# A nanobody interface on a HigA antidote protein

A glutamate, flanked in its helix by another glutamate and a phenylalanine, marks a surface of the bacterial HigA family addiction module antidote protein where charged and hydrophobic side chains meet. Variants of a nanobody (VHH) against this target were each compared with the baseline, the best design up to that point. All structures and judgements of binding were predicted by computation, and none was measured.

Target sequence: MRQVRSSNANRTLTRRPTTPGEILSEEFLRPLRMTQKQLADHLGCDVKVVNRIVNGRTSVTAEMALRLAASFRTTPEFWLNAQKAVDLYDARARVRRLPRPLRLAS

Starting nanobody: QLQLVESGGGLVQAGGSLRLSCTASGRAHTMGWFRQGPGKEREFVALIFNTSGATYYADSVKGRFTISRDNAKNTLYLQMNSLKSEDTAVYYCAAAKTPAIGMEDYDYWGKGTRVTVSS

A model of the two together, with the target as the first chain:
């Protein structure tokens, strides 16, 4: 989830949110002294899958969020919300103009 | 043996603000706030990973509440803005020596501080 550090002269008031992969690596694997291979073995997947998530090359899917949640006793929403935050941040950099709201009723 | 003492609860009108504090007797990897409303189960509010400073919020409070810490005072804060009646609860500070998100992963709990939001 993002941390807003407002009150900066920079036009950009927020930084890119921490990715689910960065959270997995820095807040779970490193403090628990767990390797990517050990996690992959636990998840029943190839270590390359874990590596791509850690490096931000692959998004955390709903299925993976369920598996990470079970493994680390989080909610699946923890991982999905982290992914959503970075996806929206990146999408805002690509989307230059948003549509106007629809006029509802009559 | 980590001791947590909350403070800052009280009565506040809807739309108002309140700042909770939690003083800890030692260091933790993860600290967070949970709350229990009348007749409800205790639920997650917010957490911070003390090493990186990364934060996470329940959807119900996102944009209204801000978790932060002051390492010099060993104190965790929860700034609560735009308060609603459904925010009425006993708020608990919690800590873990390992990465923790779910309530079961927190080993140390404060006694709680009551927040009442009136209309």
């Amino acid at each position: 989830m993002r941390q807003v550090r407002s009150s900066n002269a920079n036009r950009t008031l927020t930084r890119r949110p921490t990715t689910p992969g960065e959270i997995l690596s820095e807040e779970f694997l490193r403090p628990l002294r767990m390797t990517q291979k050990q996690l992959a073995d636990h998840l029943g997947c190839d270590v390359k899958v874990v590596n791509r998530i850690v490096n931000g090359r692959t998004s955390v899917t709903a299925e993976m969020a369920l598996r990470l949640a079970a493994s680390f006793r989080t909610t699946p929403e923890f991982w999905l919300n982290a992914q959503k935050a970075v996806d929206l941040y990146d999408a805002r950099a690509r989307v230059r103009r948003l549509p106007r709201p629809l006029r509802l009723a009559s | 043996q980590l001791q947590l003492v909350e403070s800052g609860g009280g009565l506040v009108q809807a739309g108002g603000s309140l700042r909770l504090s939690c003083t800890a007797s030692g260091r933790a990897h993860t600290m967070g706030w949970f709350r229990q409303g009348p007749g409800k189960e205790r639920e997650f509010v917010a957490l911070i990973f003390n090493t990186s400073g990364a934060t996470y919020y329940a959807d119900s409070v996102k944009g209204r509440f801000t978790i932060s810490r002051d390492n010099a005072k060993n104190t965790l804060y929860l700034q609560m803005n735009s308060l609603k009646s459904e925010d009425t609860a006993v708020y608990y500070c919690a800590a873990a020596k390992t990465p923790a998100i779910g309530m079961e992963d927190y080993d140390y709990w404060g006694k709680g501080t009551r927040v009442t939001v009136s209309s």

Residues were numbered sequentially along each chain, without an antibody numbering scheme.

## The nanobody's binding loops

The starting design could not be placed reliably on the target, so its residues had no assignable contacts. The first substitution, F49E, exchanged an aromatic ring at the beginning of the nanobody's CDR2 loop for a carboxylate. The result was a predicted loss. The placement stayed uncertain, so contacts could not show whether the missing ring or the added charge was responsible.

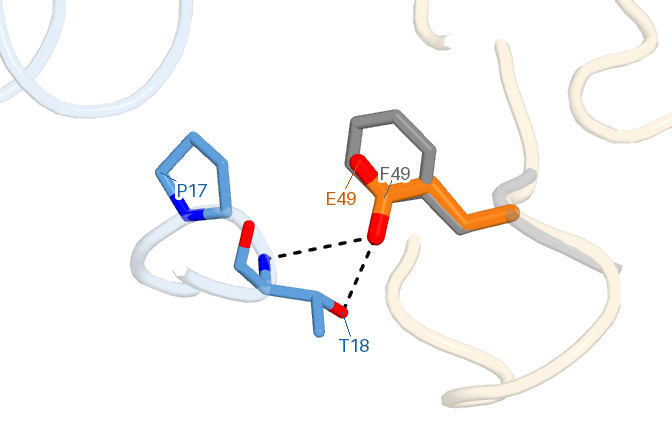
F49E near target P17 and T18, with the old binder laid onto the new pose, the old side chain gray, the new one orange and target residues blue. Throughout, dashed lines are the polar contacts of just the one model drawn; the discussion ignores those that don't recur across predictions.

F49I and P99L together put branched aliphatic side chains in place of that ring and of a proline in CDR3. Computed binding went down. No dependable pose emerged, and the effect could not be divided between the substitutions.

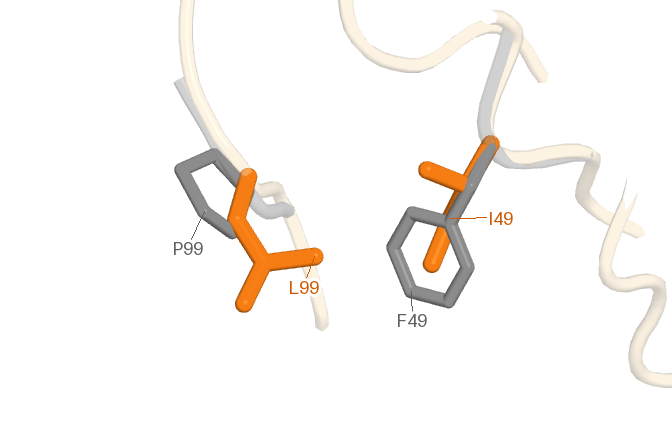
F49I and P99L, with the old binder laid onto the new pose and no target residue near enough to draw.

E104R reversed a charge farther along CDR3. It was predicted to be harmless but brought no advantage, and the baseline was retained. The new arginine lay close to target R73, a pairing of like charges that would be expected to offer little attraction.

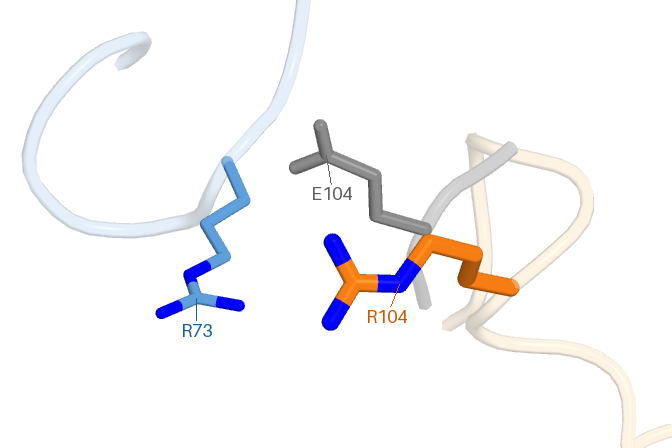
E104R beside target R73.

Y56R replaced a tyrosine at the far end of CDR2 with a flexible, positively charged side chain. The modelled interaction got weaker, and the pose was too uncertain to explain why.

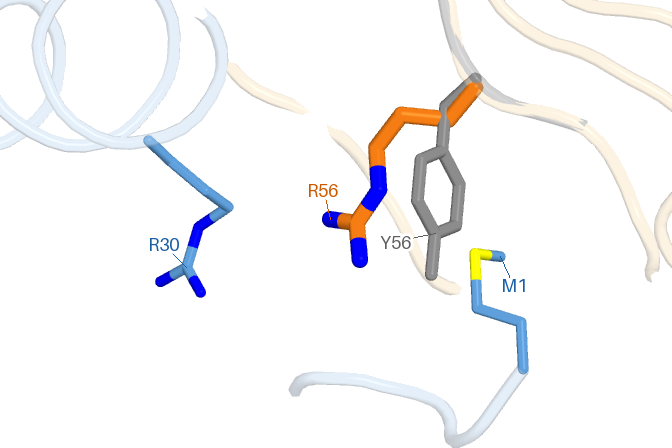
Y56R near target M1 and R30, with the old binder laid onto the new pose.

P99A reduced the CDR3 proline to a methyl side chain, releasing its constraint on the backbone. Computed binding stayed about the same. The nanobody still had no settled position, and the substitution was not kept.

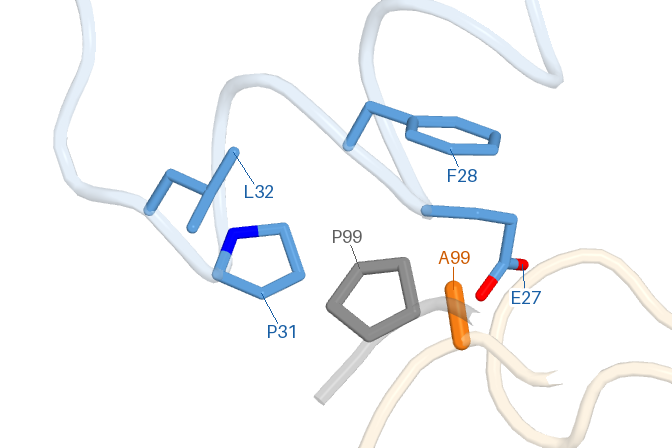
P99A with target E27, F28, P31 and L32.

H29V and P99M placed hydrophobic side chains at a CDR1 histidine and at the same proline. This pair was predicted to be harmful, although there were no trustworthy contacts to implicate either member.

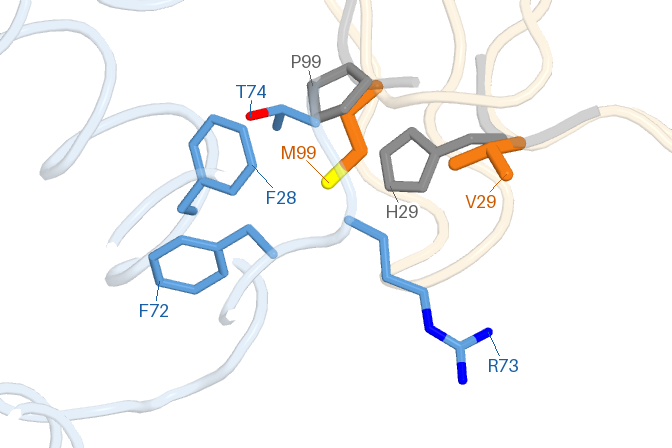
H29V and P99M near target F28, F72, R73 and T74, with the old binder laid onto the new pose.

F49K introduced a positive charge in place of the CDR2 phenylalanine. A predicted loss followed, again without a reliable pose. Since both charges had fared poorly here, removal of the hydrophobic ring was a likelier cause than the sign of the charge.

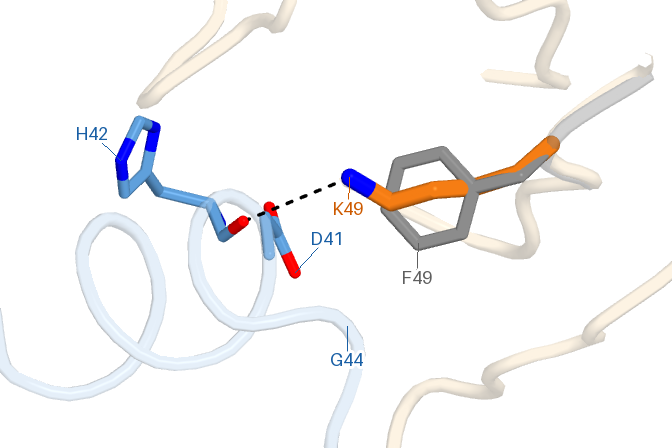
F49K near target D41, H42 and G44, with the old binder laid onto the new pose.

Y56S removed the tyrosine ring while keeping a hydroxyl on a much shorter side chain. The modelled interaction was essentially unchanged, and the starting design remained the baseline. With neither design convincingly docked, the tie said little about the ring's value in a formed interface.

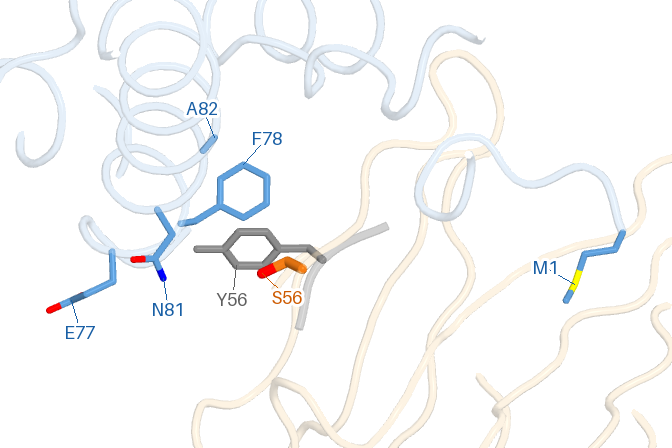
Y56S with target M1, E77, F78, N81 and A82.

I101V shortened a CDR3 side chain by one carbon while preserving its branching. It produced a large predicted gain and became the baseline. The nanobody now took a well-defined position, with V101 resting against target T74 and F78, where a loop leads into a helix. The space there may have suited valine while being too tight for isoleucine.

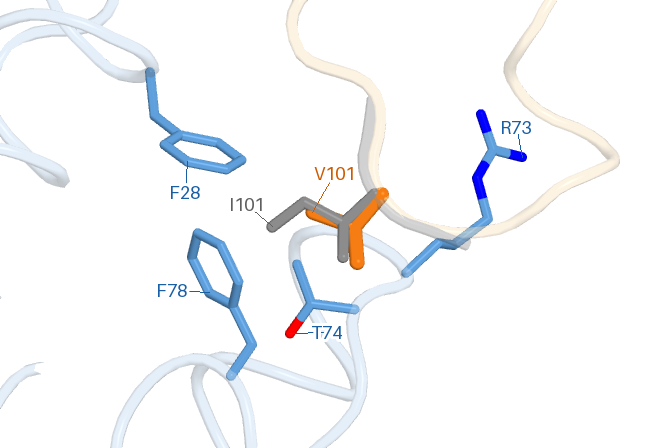
I101V with target F28, R73, T74 and F78.

## The hydrophobic patch at target F28 and F78

In the V101 baseline, nanobody F49 lay against target E27, F28 and F78, spanning two helical segments. F49L kept this position hydrophobic but removed its aromatic ring. Computed binding went down sharply, and the pose became unreliable. Leucine probably lacked the broad, flat face needed to meet both target phenylalanines, a reading consistent with the earlier replacements of F49.

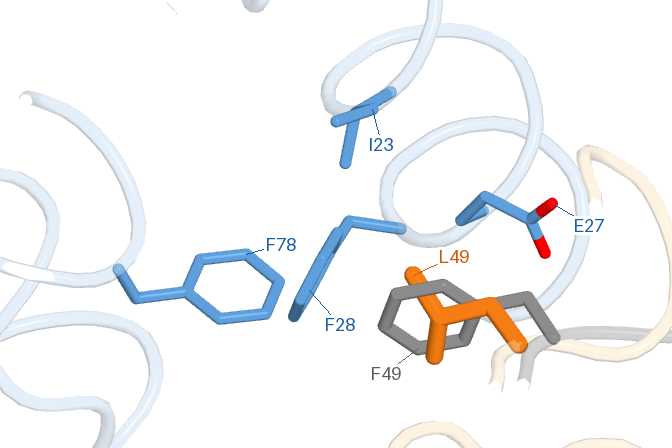
F49L with target I23, E27, F28 and F78.

F49Y added a hydroxyl to that same ring and was combined with Y56R, which replaced a tyrosine touching target F78. The modelled interaction got much weaker, and no credible placement remained. Burial of a polar hydroxyl or loss of the packing at position 56 could each have contributed, but F49Y was never examined alone.

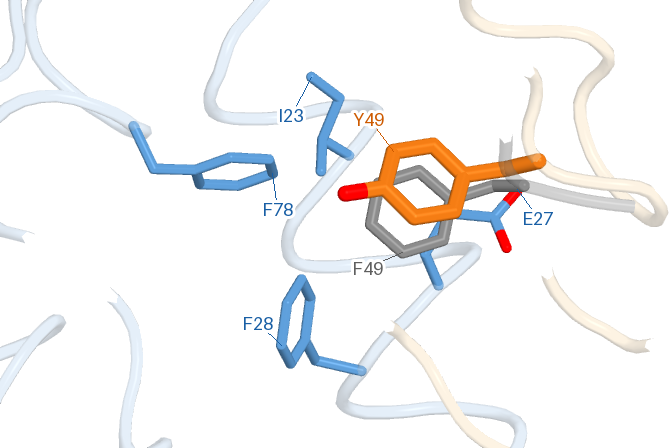
F49Y with target I23, E27, F28 and F78.

P99N put a polar amide where the proline had contacted target E27, F28 and L32. The predicted loss was large, and the nanobody could no longer be positioned with confidence. Proline plausibly supplied a compact nonpolar surface and helped shape CDR3. Alanine's earlier neutrality did not contradict this, because it was seen in a design with no defined interface to lose.

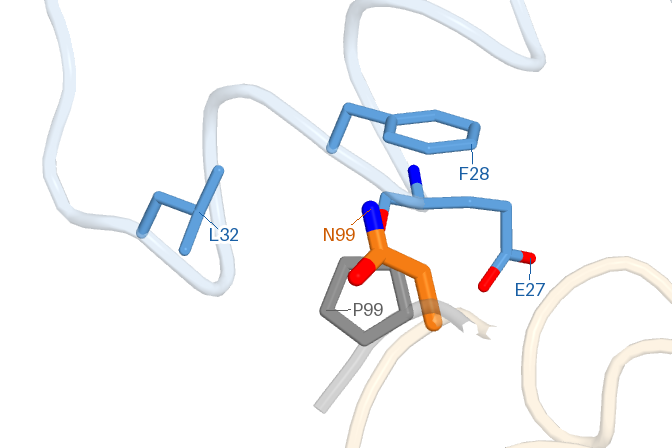
P99N with target E27, F28 and L32.

## Around target E27 and the neighbouring surface

N50G removed a CDR2 side chain that only grazed target E27. It was predicted to be helpful and joined V101 in the baseline. Glycine itself made equally little contact, but the pose shifted: nanobody T51 now lay against target E26 and hydrogen-bonded to its backbone, while nanobody A54 left target I23. The benefit therefore seemed indirect, perhaps because glycine let the loop bend in a way that brought its neighbour closer.

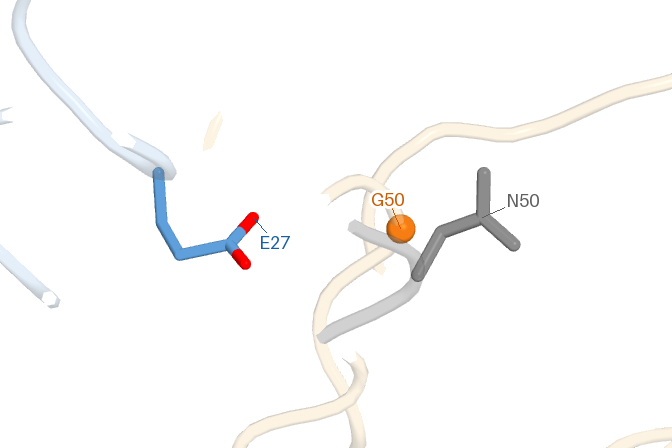
N50G beside target E27.

H29N altered the CDR1 histidine, which had hydrogen-bonded to the backbone and side chain of target E27 and rested against E27 and P31. Computed binding fell steeply. Asparagine scarcely reached E27, and as the nanobody moved, its T51 lost hydrogen bonds to target E26 and E27 and its P99 parted from target L32. Although asparagine can also form hydrogen bonds, it apparently lacked the reach and ring surface that held this arrangement together.

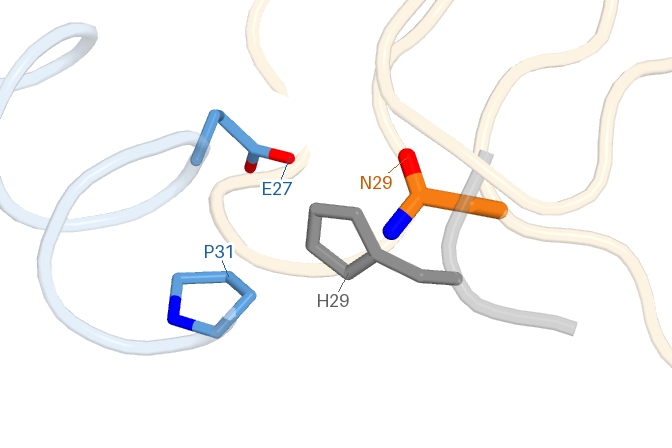
H29N with target E27 and P31.

Y56I exchanged the tyrosine lying on target F78 for a branched aliphatic residue. This was predicted to be very harmful and left the pose unresolved. As at position 49, hydrophobicity alone appeared insufficient once an interface had formed, and the shape or length of the aromatic side chain probably mattered.

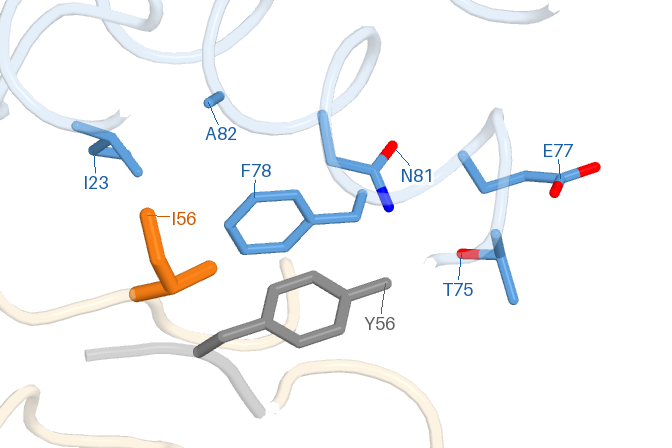
Y56I with target I23, T75, E77, F78, N81 and A82.

S52I replaced a CDR2 serine that hydrogen-bonded to target E27 through both its hydroxyl and its backbone. The modelled interaction got much stronger, and the substitution was carried forward with G50 and V101. Isoleucine kept the backbone bond and lay across target E26 and E27. Nanobody G53 and A54 gained backbone hydrogen bonds to E27, and A54 moved its packing from target T18 to E27, while nanobody P99 lost contact with that glutamate. The loop seemed to have closed around the carboxylate, with backbone amides more than compensating for the hydroxyl and isoleucine covering the glutamates' nonpolar stems.

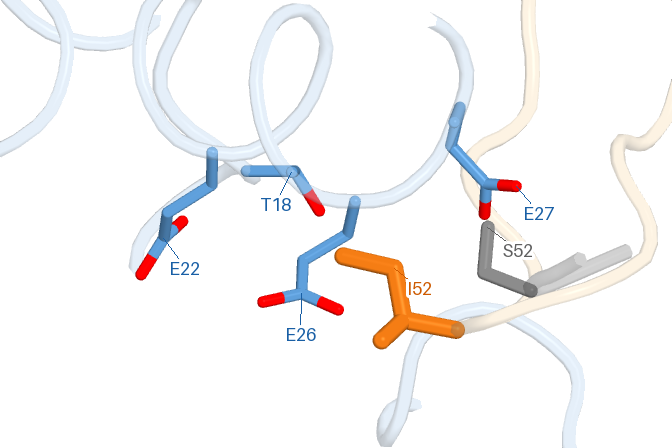
S52I with target T18, E22, E26 and E27.

A54Y and G102Q enlarged two small residues: the alanine that touched and hydrogen-bonded to target E27, and a CDR3 glycine in marginal contact with target R73. Computed binding went up, and both were kept. In a shifted pose, Y54 retained its backbone bond to E27 and spread its ring over target T18, I23 and F78, while Q102 hydrogen-bonded to the backbone of target R73 and T74. Either the added packing or the new polar contacts could have produced the gain, since neither substitution was tested separately.

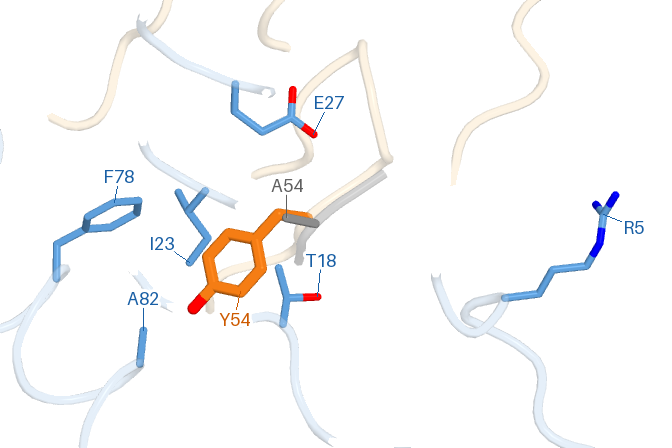
A54Y with target R5, T18, I23, E27, F78 and A82.

## The interface as a whole

The best design carried N50G, S52I, A54Y, I101V and G102Q. It showed a large predicted gain over the starting nanobody, and its interface was modelled with confidence.

Final nanobody: QLQLVESGGGLVQAGGSLRLSCTASGRAHTMGWFRQGPGKEREFVALIFGTIGYTYYADSVKGRFTISRDNAKNTLYLQMNSLKSEDTAVYYCAAAKTPAVQMEDYDYWGKGTRVTVSS

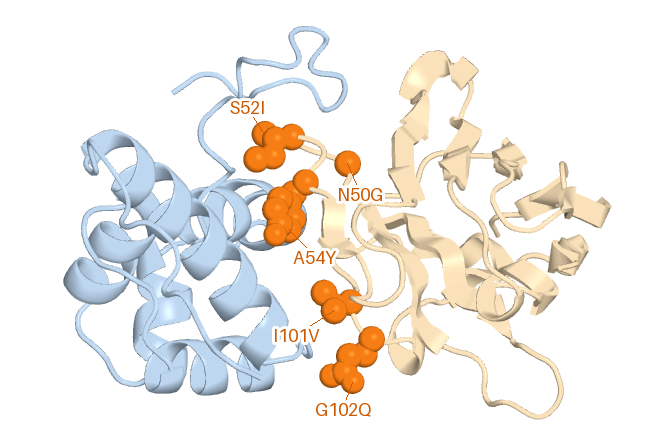
The final complex, with the target pale blue, the nanobody pale orange and side chains that differ from the start shown as orange spheres.

The predictions favored a binder that surrounded target E27 with hydrogen bonds. The CDR2 backbone from T51 to Y54 supplied these along with the T51 side chain, and the loop fared best with a flexible glycine at position 50 and a nonpolar isoleucine at 52. From CDR1, a histidine at 29 bonded to the backbone of E27 and covered target P31.

On the adjacent hydrophobic surface, the predictions favored aromatic rings at binder positions 49 and 56, with F49 spanning target F28 and F78, and Y56 meeting F78 while hydrogen-bonding to target N81. Compact residues suited CDR3: proline at 99 against target F28 and L32, and valine at 101 against target T74 and F78. The tyrosine at 54 and glutamine at 102 were supported only as a pair. Binder T98 touched target L32, and binder D105 formed a salt bridge with target R73, although neither position was varied.

The changes to avoid, according to these predictions, were a charge or an aliphatic side chain at binder position 49, arginine or isoleucine at 56, asparagine at 29 or 99, and the extra bulk of isoleucine at 101.